# Fitting a minibinder to a PaaI family thioesterase

The target is a PaaI family thioesterase, or possibly one domain of it. Its site is a stretch of β-strands and adjoining loops, where hydrophobic side chains lie among charged ones.

Target sequence: MPSLSGLEYLHRMIAGELPPPPIASLMGMTLTEAEPGKAVFVCDPDESHYNPIGTVHGGLVCTLLDSALGCAVQSTLPQGQGYTSIEIKVNYLRPVFATSGPLTCVATVTKPGNRVAFADGVVTDGSGKTVATATGSLLVFPIA

Starting minibinder, 71 residues: GRLTGIANVFVYETDGRLEVAIHVRTDDPNEFYMFFLEYDAGRDEWRLDIERYARVGGDVDEVQLASYRFN

The two are predicted to dock like this:
Amino acid sequence: MPSLSGLEYLHRMIAGELPPPPIASLMGMTLTEAEPGKAVFVCDPDESHYNPIGTVHGGLVCTLLDSALGCAVQSTLPQGQGYTSIEIKVNYLRPVFATSGPLTCVATVTKPGNRVAFADGVVTDGSGKTVATATGSLLVFPIA
Amino acid sequence: GRLTGIANVFVYETDGRLEVAIHVRTDDPNEFYMFFLEYDAGRDEWRLDIERYARVGGDVDEVQLASYRFN
Repeated sequence: MPSLSGLEYLHRMIAGELPPPPIASLMGMTLTEAEPGKAVFVCDPDESHYNPIGTVHGGLVCTLLDSALGCAVQSTLPQGQGYTSIEIKVNYLRPVFATSGPLTCVATVTKPGNRVAFADGVVTDGSGKTVATATGSLLVFPIA
Repeated sequence: GRLTGIANVFVYETDGRLEVAIHVRTDDPNEFYMFFLEYDAGRDEWRLDIERYARVGGDVDEVQLASYRFN
């Protein structure tokens, strides 16, 4: 299995040459763009994503942000490096419904680092309104 | 801010080298510390680095507060 840089891996996944992460189909989300320090996900929510009171579960929006922040950091990493989240803080600003889609999540690295990287994310709904934001910190480490 | 506790411990092994990263929170939600413990084979020593990270507006401050070596 060849070792790819983080950005090469993400580009291959966007191009359909590598499988998406399994959670992406469960959550209805897709990585659509990757650049050094930036990743964009799109999510099509539906009623299977609802909490018991009829809005999209905050956990789905958190998963969308966490995935985007992670990929934004991944896009800056050379081959042989991995990452994991240290923490993510989500500010939920507007409710999300099945009819709110498509959701667009843009994540950007605010500070690359040898050991800890930081990224921020913003989710907008299909009408262009911001529904959530996040800040996060991620541990970067060698894996090979 | 004042240290309030260990939030997480990450343990990684690469090529037989062990690194421990300890995430420590403070009473300021915009700040945390990382304690990195690793073996420096070139020096035949253990190394403990203490680093502080803080969000300040749109920026992140990263400061190495201390580095200890021992064997």

All structures and effects described here come from computation, with no experimental measurement. Each mutant is compared with its parent, the best design so far, and mutations always refer to the binder.

## Around the target's Arg115, Phe118 and Glu87

Q: What does Glu19Thr + Asp49Asn, in strands 2 and 4, do?

A: Computed binding goes up, and this mutant becomes the parent. Asp49 forms a salt bridge with target Arg115, which neutral Asn49 only grazes; position 19 makes no lasting contact either way. Binder Glu51 also loses its bridge to Arg115, while binder Asn8 gains a hydrogen bond to the backbone of target Ile86. The binder may sit differently, but neither mutation can be credited alone.

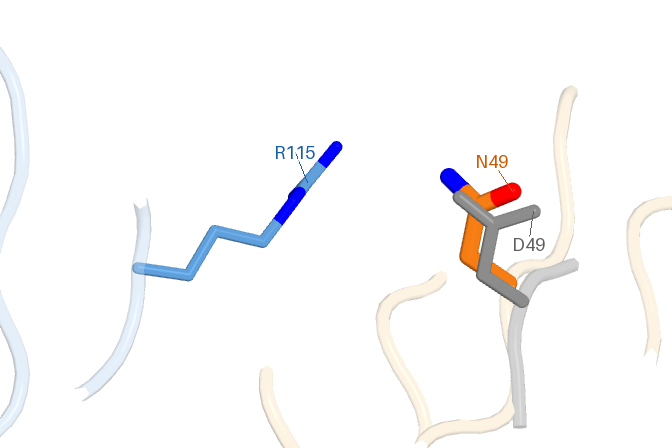
Asp49Asn beside target Arg115, with the old side chain gray, the new one orange and the target blue. Here and below, any dashes link polar atoms that lie close in one sampled model; only those that persist from model to model count as bonds in the text.

Q: How does Phe32Asn + Phe36Tyr, both in strand 3, fare?

A: It is a far poorer predicted binder. In the parent, Phe32 rests against target Phe118 and Ser137, and Phe36 against target Arg115 and Leu139. The mutant cannot be placed reliably. Both mutations add polarity, which probably spoils hydrophobic packing.

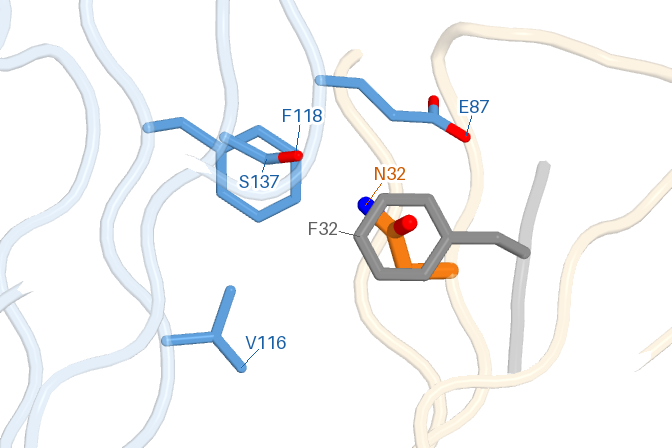
Phe32Asn with target Glu87, Val116, Phe118 and Ser137.

Q: What about Phe32Tyr + Arg55Lys, which retains a ring and a positive charge?

A: Computed binding goes down. Tyr32 leaves target Phe118 for Ile86 and Glu87 and hydrogen-bonds to Ser137. In strand 4, Lys55 hydrogen-bonds to target Thr135, where arginine packs, and binder His23 gains a bond to target Glu87. These bonds may not repay the lost contact between aromatic rings.

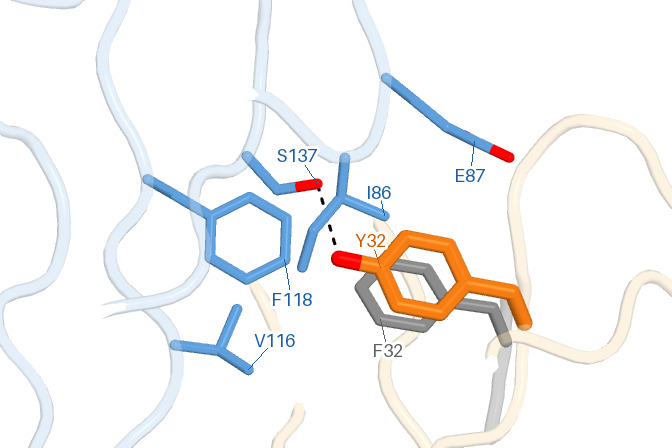
Phe32Tyr with target Ile86, Glu87, Phe118 and Ser137.

Q: What happens with His23Asn + Glu38Gln, in strands 2 and 3?

A: The pair is computed to be unfavorable. His23 lies against target Ile86 and Glu87, whereas the smaller Asn23 reaches only Ile86. Uncharged Gln38 gives up a salt bridge to target Arg115, although binder Asn49 and Glu51 now engage that arginine. Binder Asn8 also loses its hydrogen bond, so several losses could contribute.

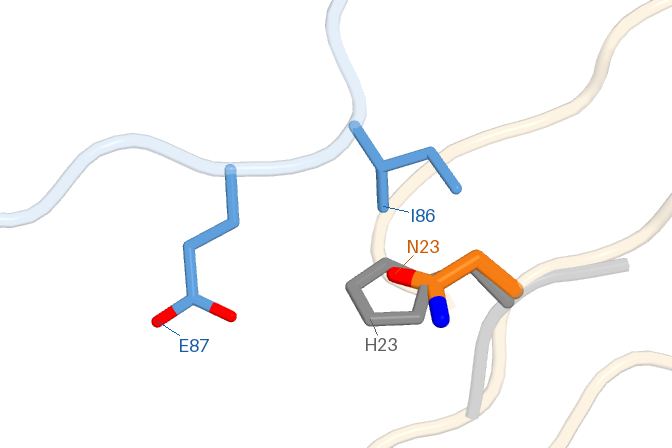
His23Asn with target Ile86 and Glu87.

## Around the target's Lys111, Thr135 and C-terminal tail

Q: How does Tyr53Phe + Glu62Leu, in strands 4 and 5, compare?

A: It is inferior by the score. Phe53 covers target Val116 and Phe118, as tyrosine does. Leu62 still leans on target Lys111 but cannot form glutamate's salt bridge, which seems the likelier cost.

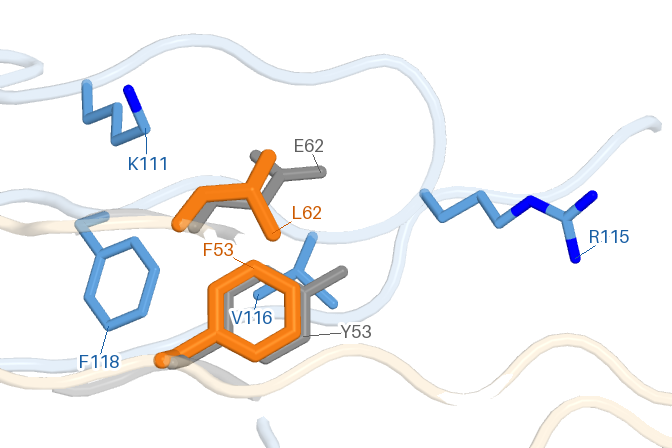
Tyr53Phe + Glu62Leu with target Lys111, Arg115, Val116 and Phe118.

Q: What does Thr14Gln do in strand 1?

A: This mutant is expected to be a weaker binder. Thr14 touches target Pro142 and Ala144; Gln14 keeps the proline but trades Ala144 for a hydrogen bond to the backbone of Ile143. Binder His23 gains a hydrogen bond while Asn8 loses one. A flexible polar side chain may suit this nonpolar tail poorly.

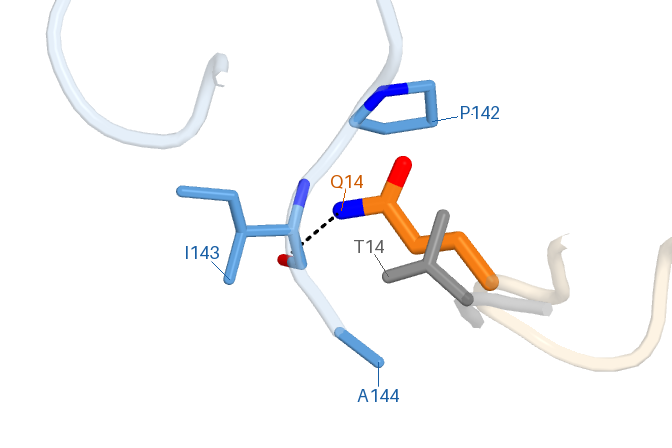
Thr14Gln with target Pro142, Ile143 and Ala144.

Q: And Arg25Asn + Val60Tyr, in strands 2 and 5?

A: Computed binding goes down. Asn25 scarcely reaches target Glu87, with which Arg25 forms a salt bridge. Tyr60 keeps valine's contacts with target Lys111 and Phe118 and adds a hydrogen bond to Thr110, but binder Glu62 stops packing against Lys111. Either the lost charge pair or crowding by tyrosine could be responsible.

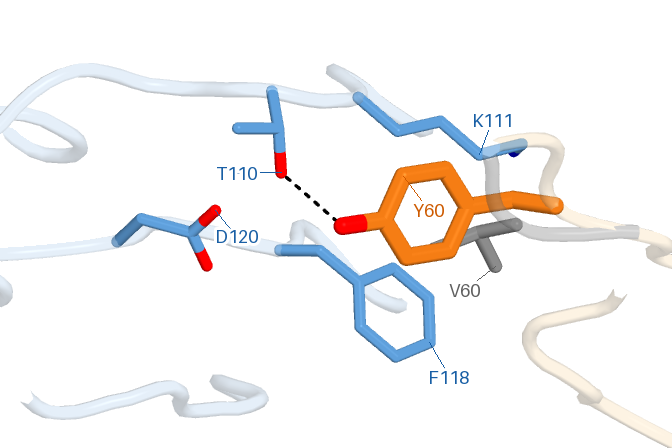
Val60Tyr with target Thr110, Lys111, Phe118 and Asp120.

Q: What follows from Asn49Trp + Arg55Ser, both in strand 4?

A: The result is a poorer predicted binder. Trp49 lies against target Arg115, which asparagine only brushes, but the short Ser55 loses touch with target Thr135. Reach at position 55 may matter, though the tryptophan could carry its own cost.

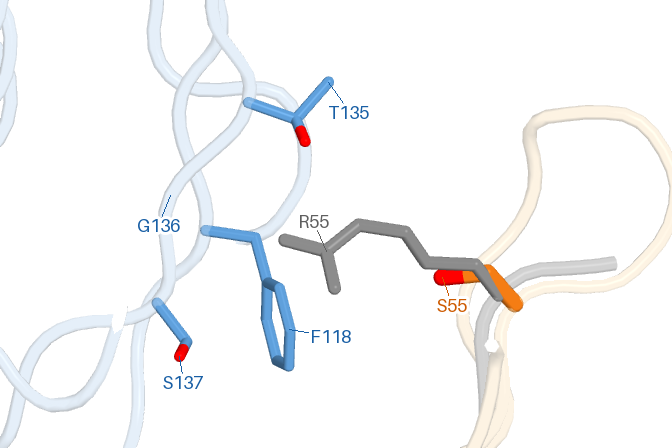
Arg55Ser with target Phe118, Thr135, Gly136 and Ser137.

Q: How does Thr14Phe + Arg17Ile, in strands 1 and 2, turn out?

A: It is a better predicted binder, and both mutations are carried forward. Phe14 spans target Pro142, Ile143 and Ala144, adding the isoleucine to threonine's contacts. Position 17 has no steady contact before or after. A broad nonpolar ring against the tail is a plausible cause, though it is not tested alone.

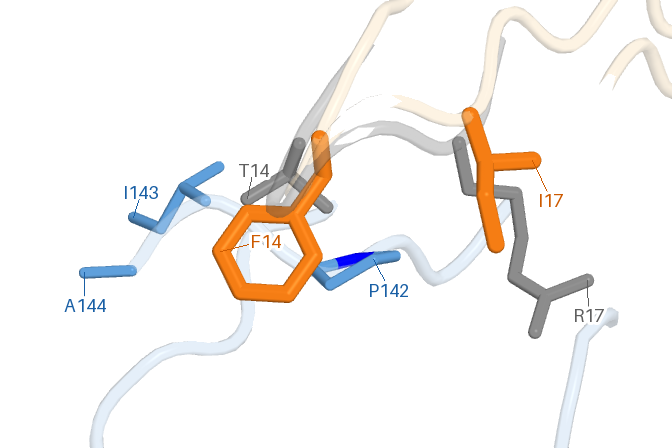
Thr14Phe + Arg17Ile with target Pro142, Ile143 and Ala144.

## The binder's sheet and its periphery

Q: What is the effect of Phe36Leu + Val60Tyr?

A: Computed binding goes down sharply. The parent's Phe36 meets target Arg115 and Leu139, and its Val60 meets Lys111 and Phe118; the mutant gives no trustworthy complex. Val60Tyr also appears in an earlier, milder setback, which casts suspicion on losing the ring at 36 without proving it.

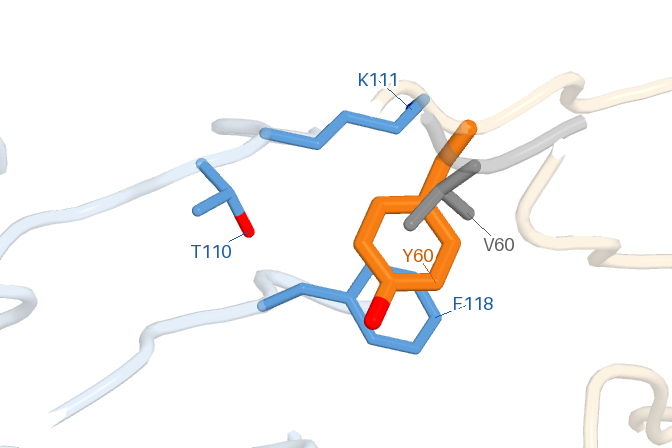
Val60Tyr with target Thr110, Lys111 and Phe118.

Q: Where does Glu38Asp + Glu51Tyr, in strands 3 and 4, lead?

A: The mutant is superior by the score and becomes the parent. Asp38 keeps the salt bridge to target Arg115 with a shorter side chain. Neither residue at 51 holds a contact, and binder Ala21 loses touch with target Leu139. These contacts do not explain the gain.

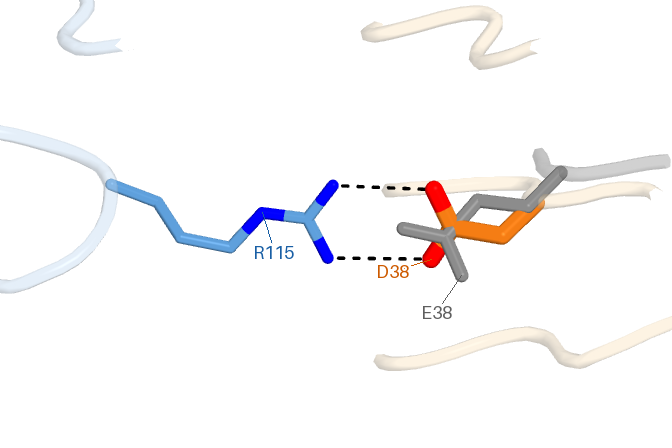
Glu38Asp with target Arg115.

Q: What does Gly5Glu do in strand 1?

A: It is computed to be favorable and joins the parent. Neither residue steadily touches the target, but binder Phe36 now also packs against target Val116. The effect is presumably indirect, perhaps because replacing flexible glycine steadies the strand.

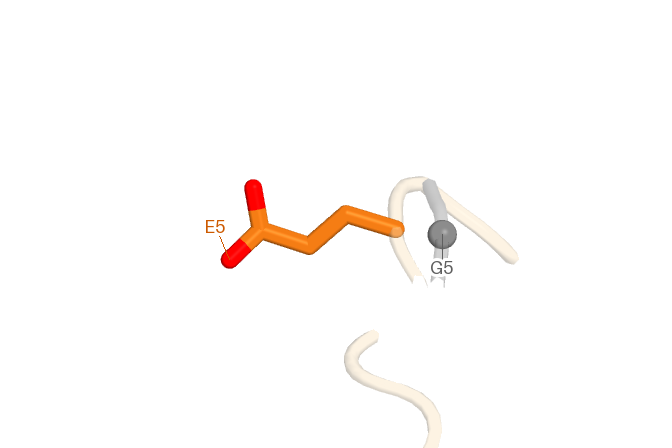
Gly5Glu, with no target residue near enough to draw.

Q: How about Tyr33His, in strand 3?

A: Computed binding stays about level, and the parent is retained. Neither ring engages the target. Side chains alternate faces along a strand, so with binder residues 32 and 34 facing the target, 33 probably points away.

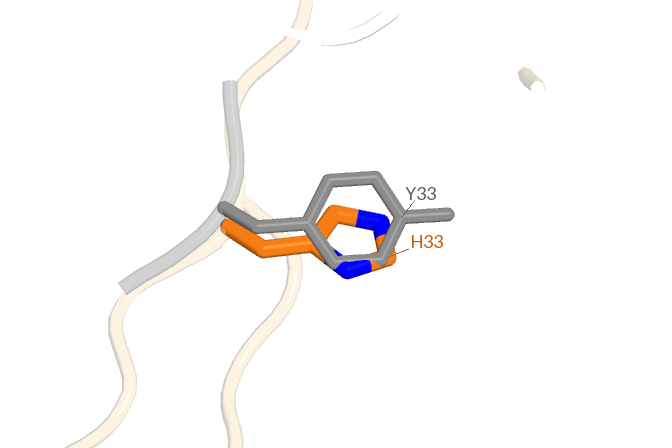
Tyr33His, with no target residue in range.

Q: What comes of Asp44Asn + Arg47Phe, in strand 4?

A: The mutant roughly ties by the score and is not adopted. Two charges disappear, but neither position has a lasting target contact in parent or mutant.

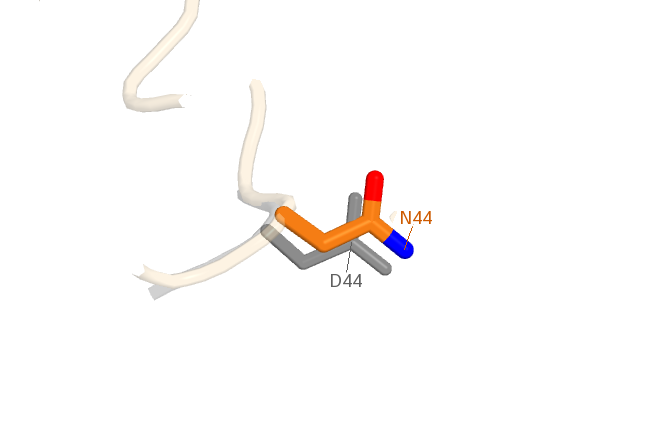
Asp44Asn, with no target residue nearby.

Q: What if Phe36Trp enlarges the ring in strand 3?

A: Predicted binding hardly moves, so Phe36 stays. Tryptophan contacts the same target residues, Arg115, Val116 and Leu139. Binder Tyr12 picks up target Pro142, while binder Met34 loses target Ile86. The position appears to accept a larger ring without profiting from it.

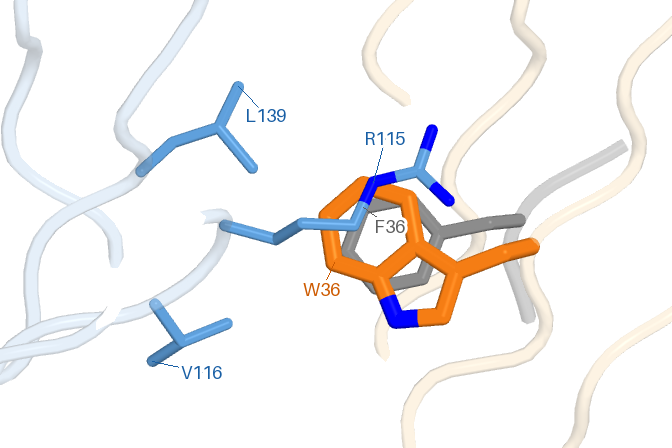
Phe36Trp with target Arg115, Val116 and Leu139.

Q: How does Asp44Asn + Ala54Arg, in strand 4, compare?

A: It is computed to be about neutral, and the parent stands. Neither position makes a steady target contact, even with arginine's long reach.

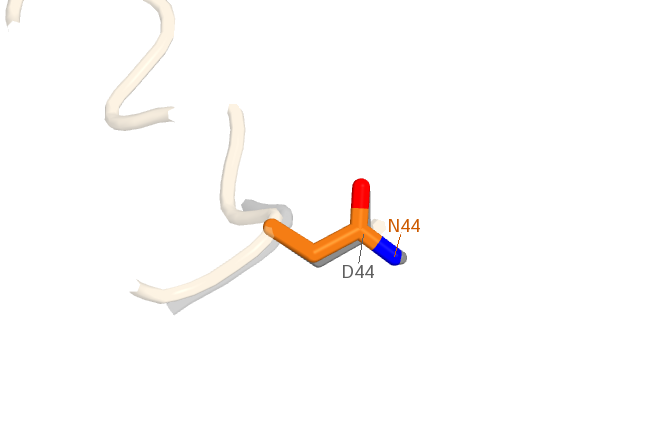
Asp44Asn, with no target residue close enough to show.

Q: What does Glu62His do in strand 5?

A: The mutant is expected to be a much weaker binder. Glu62 packs against target Lys111 and pairs with its charge, whereas histidine hardly meets it. The earlier mutant containing Glu62Leu keeps the packing and suffers less, suggesting that both charge and fit count here.

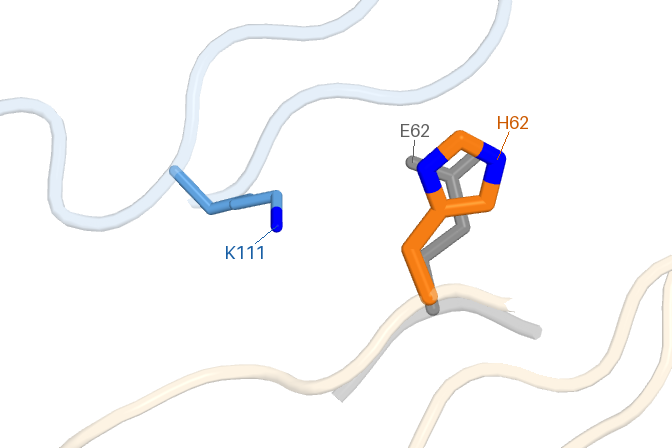
Glu62His with target Lys111.

## The whole interface

The best design carries Gly5Glu + Thr14Phe + Arg17Ile + Glu19Thr + Glu38Asp + Asp49Asn + Glu51Tyr. It is a far better predicted binder than the starting design, and its interface is modelled with confidence.

Final sequence: GRLTEIANVFVYEFDGILTVAIHVRTDDPNEFYMFFLDYDAGRDEWRLNIYRYARVGGDVDEVQLASYRFN

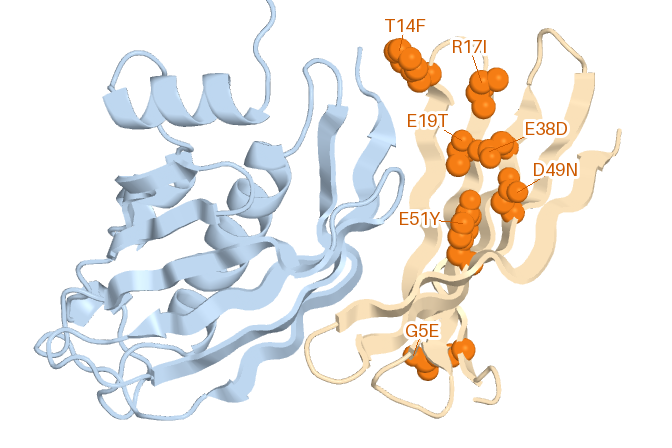
The final complex, with the target pale blue, the binder pale orange and side chains that differ from the start as orange spheres.

The predictions favor a sheet with a hydrophobic, largely aromatic face. Binder Phe10, Phe32, Met34, Phe36, Tyr53 and Val60 together cover target Ile86, Val116, Phe118 and Leu139, with tryptophan tolerated at 36. Binder Tyr12 and Phe14 extend this cover from target Phe141 to Ala144.

Around that face, they favor complementary charges: binder Glu62 opposite target Lys111, the best-supported case, and binder Asp38, Arg25 and Arg55 opposite target Arg115, Glu87 and Asp120, respectively. Binder His23 adds packing and Asn8 a hydrogen bond to the target's backbone. Away from the contacts, glutamate is preferred to glycine at binder position 5.

The predictions argue against removing the binder's acid at 62 or placing glutamine at 14. Less certainly, since these mutations come in pairs, they discourage polar replacements at 32, leucine or tyrosine at 36, tyrosine at 60, a neutral residue at 38, and shorter side chains at 23, 25 and 55. In these mutants, a new hydrogen bond does not make up for lost packing or a lost charge pair.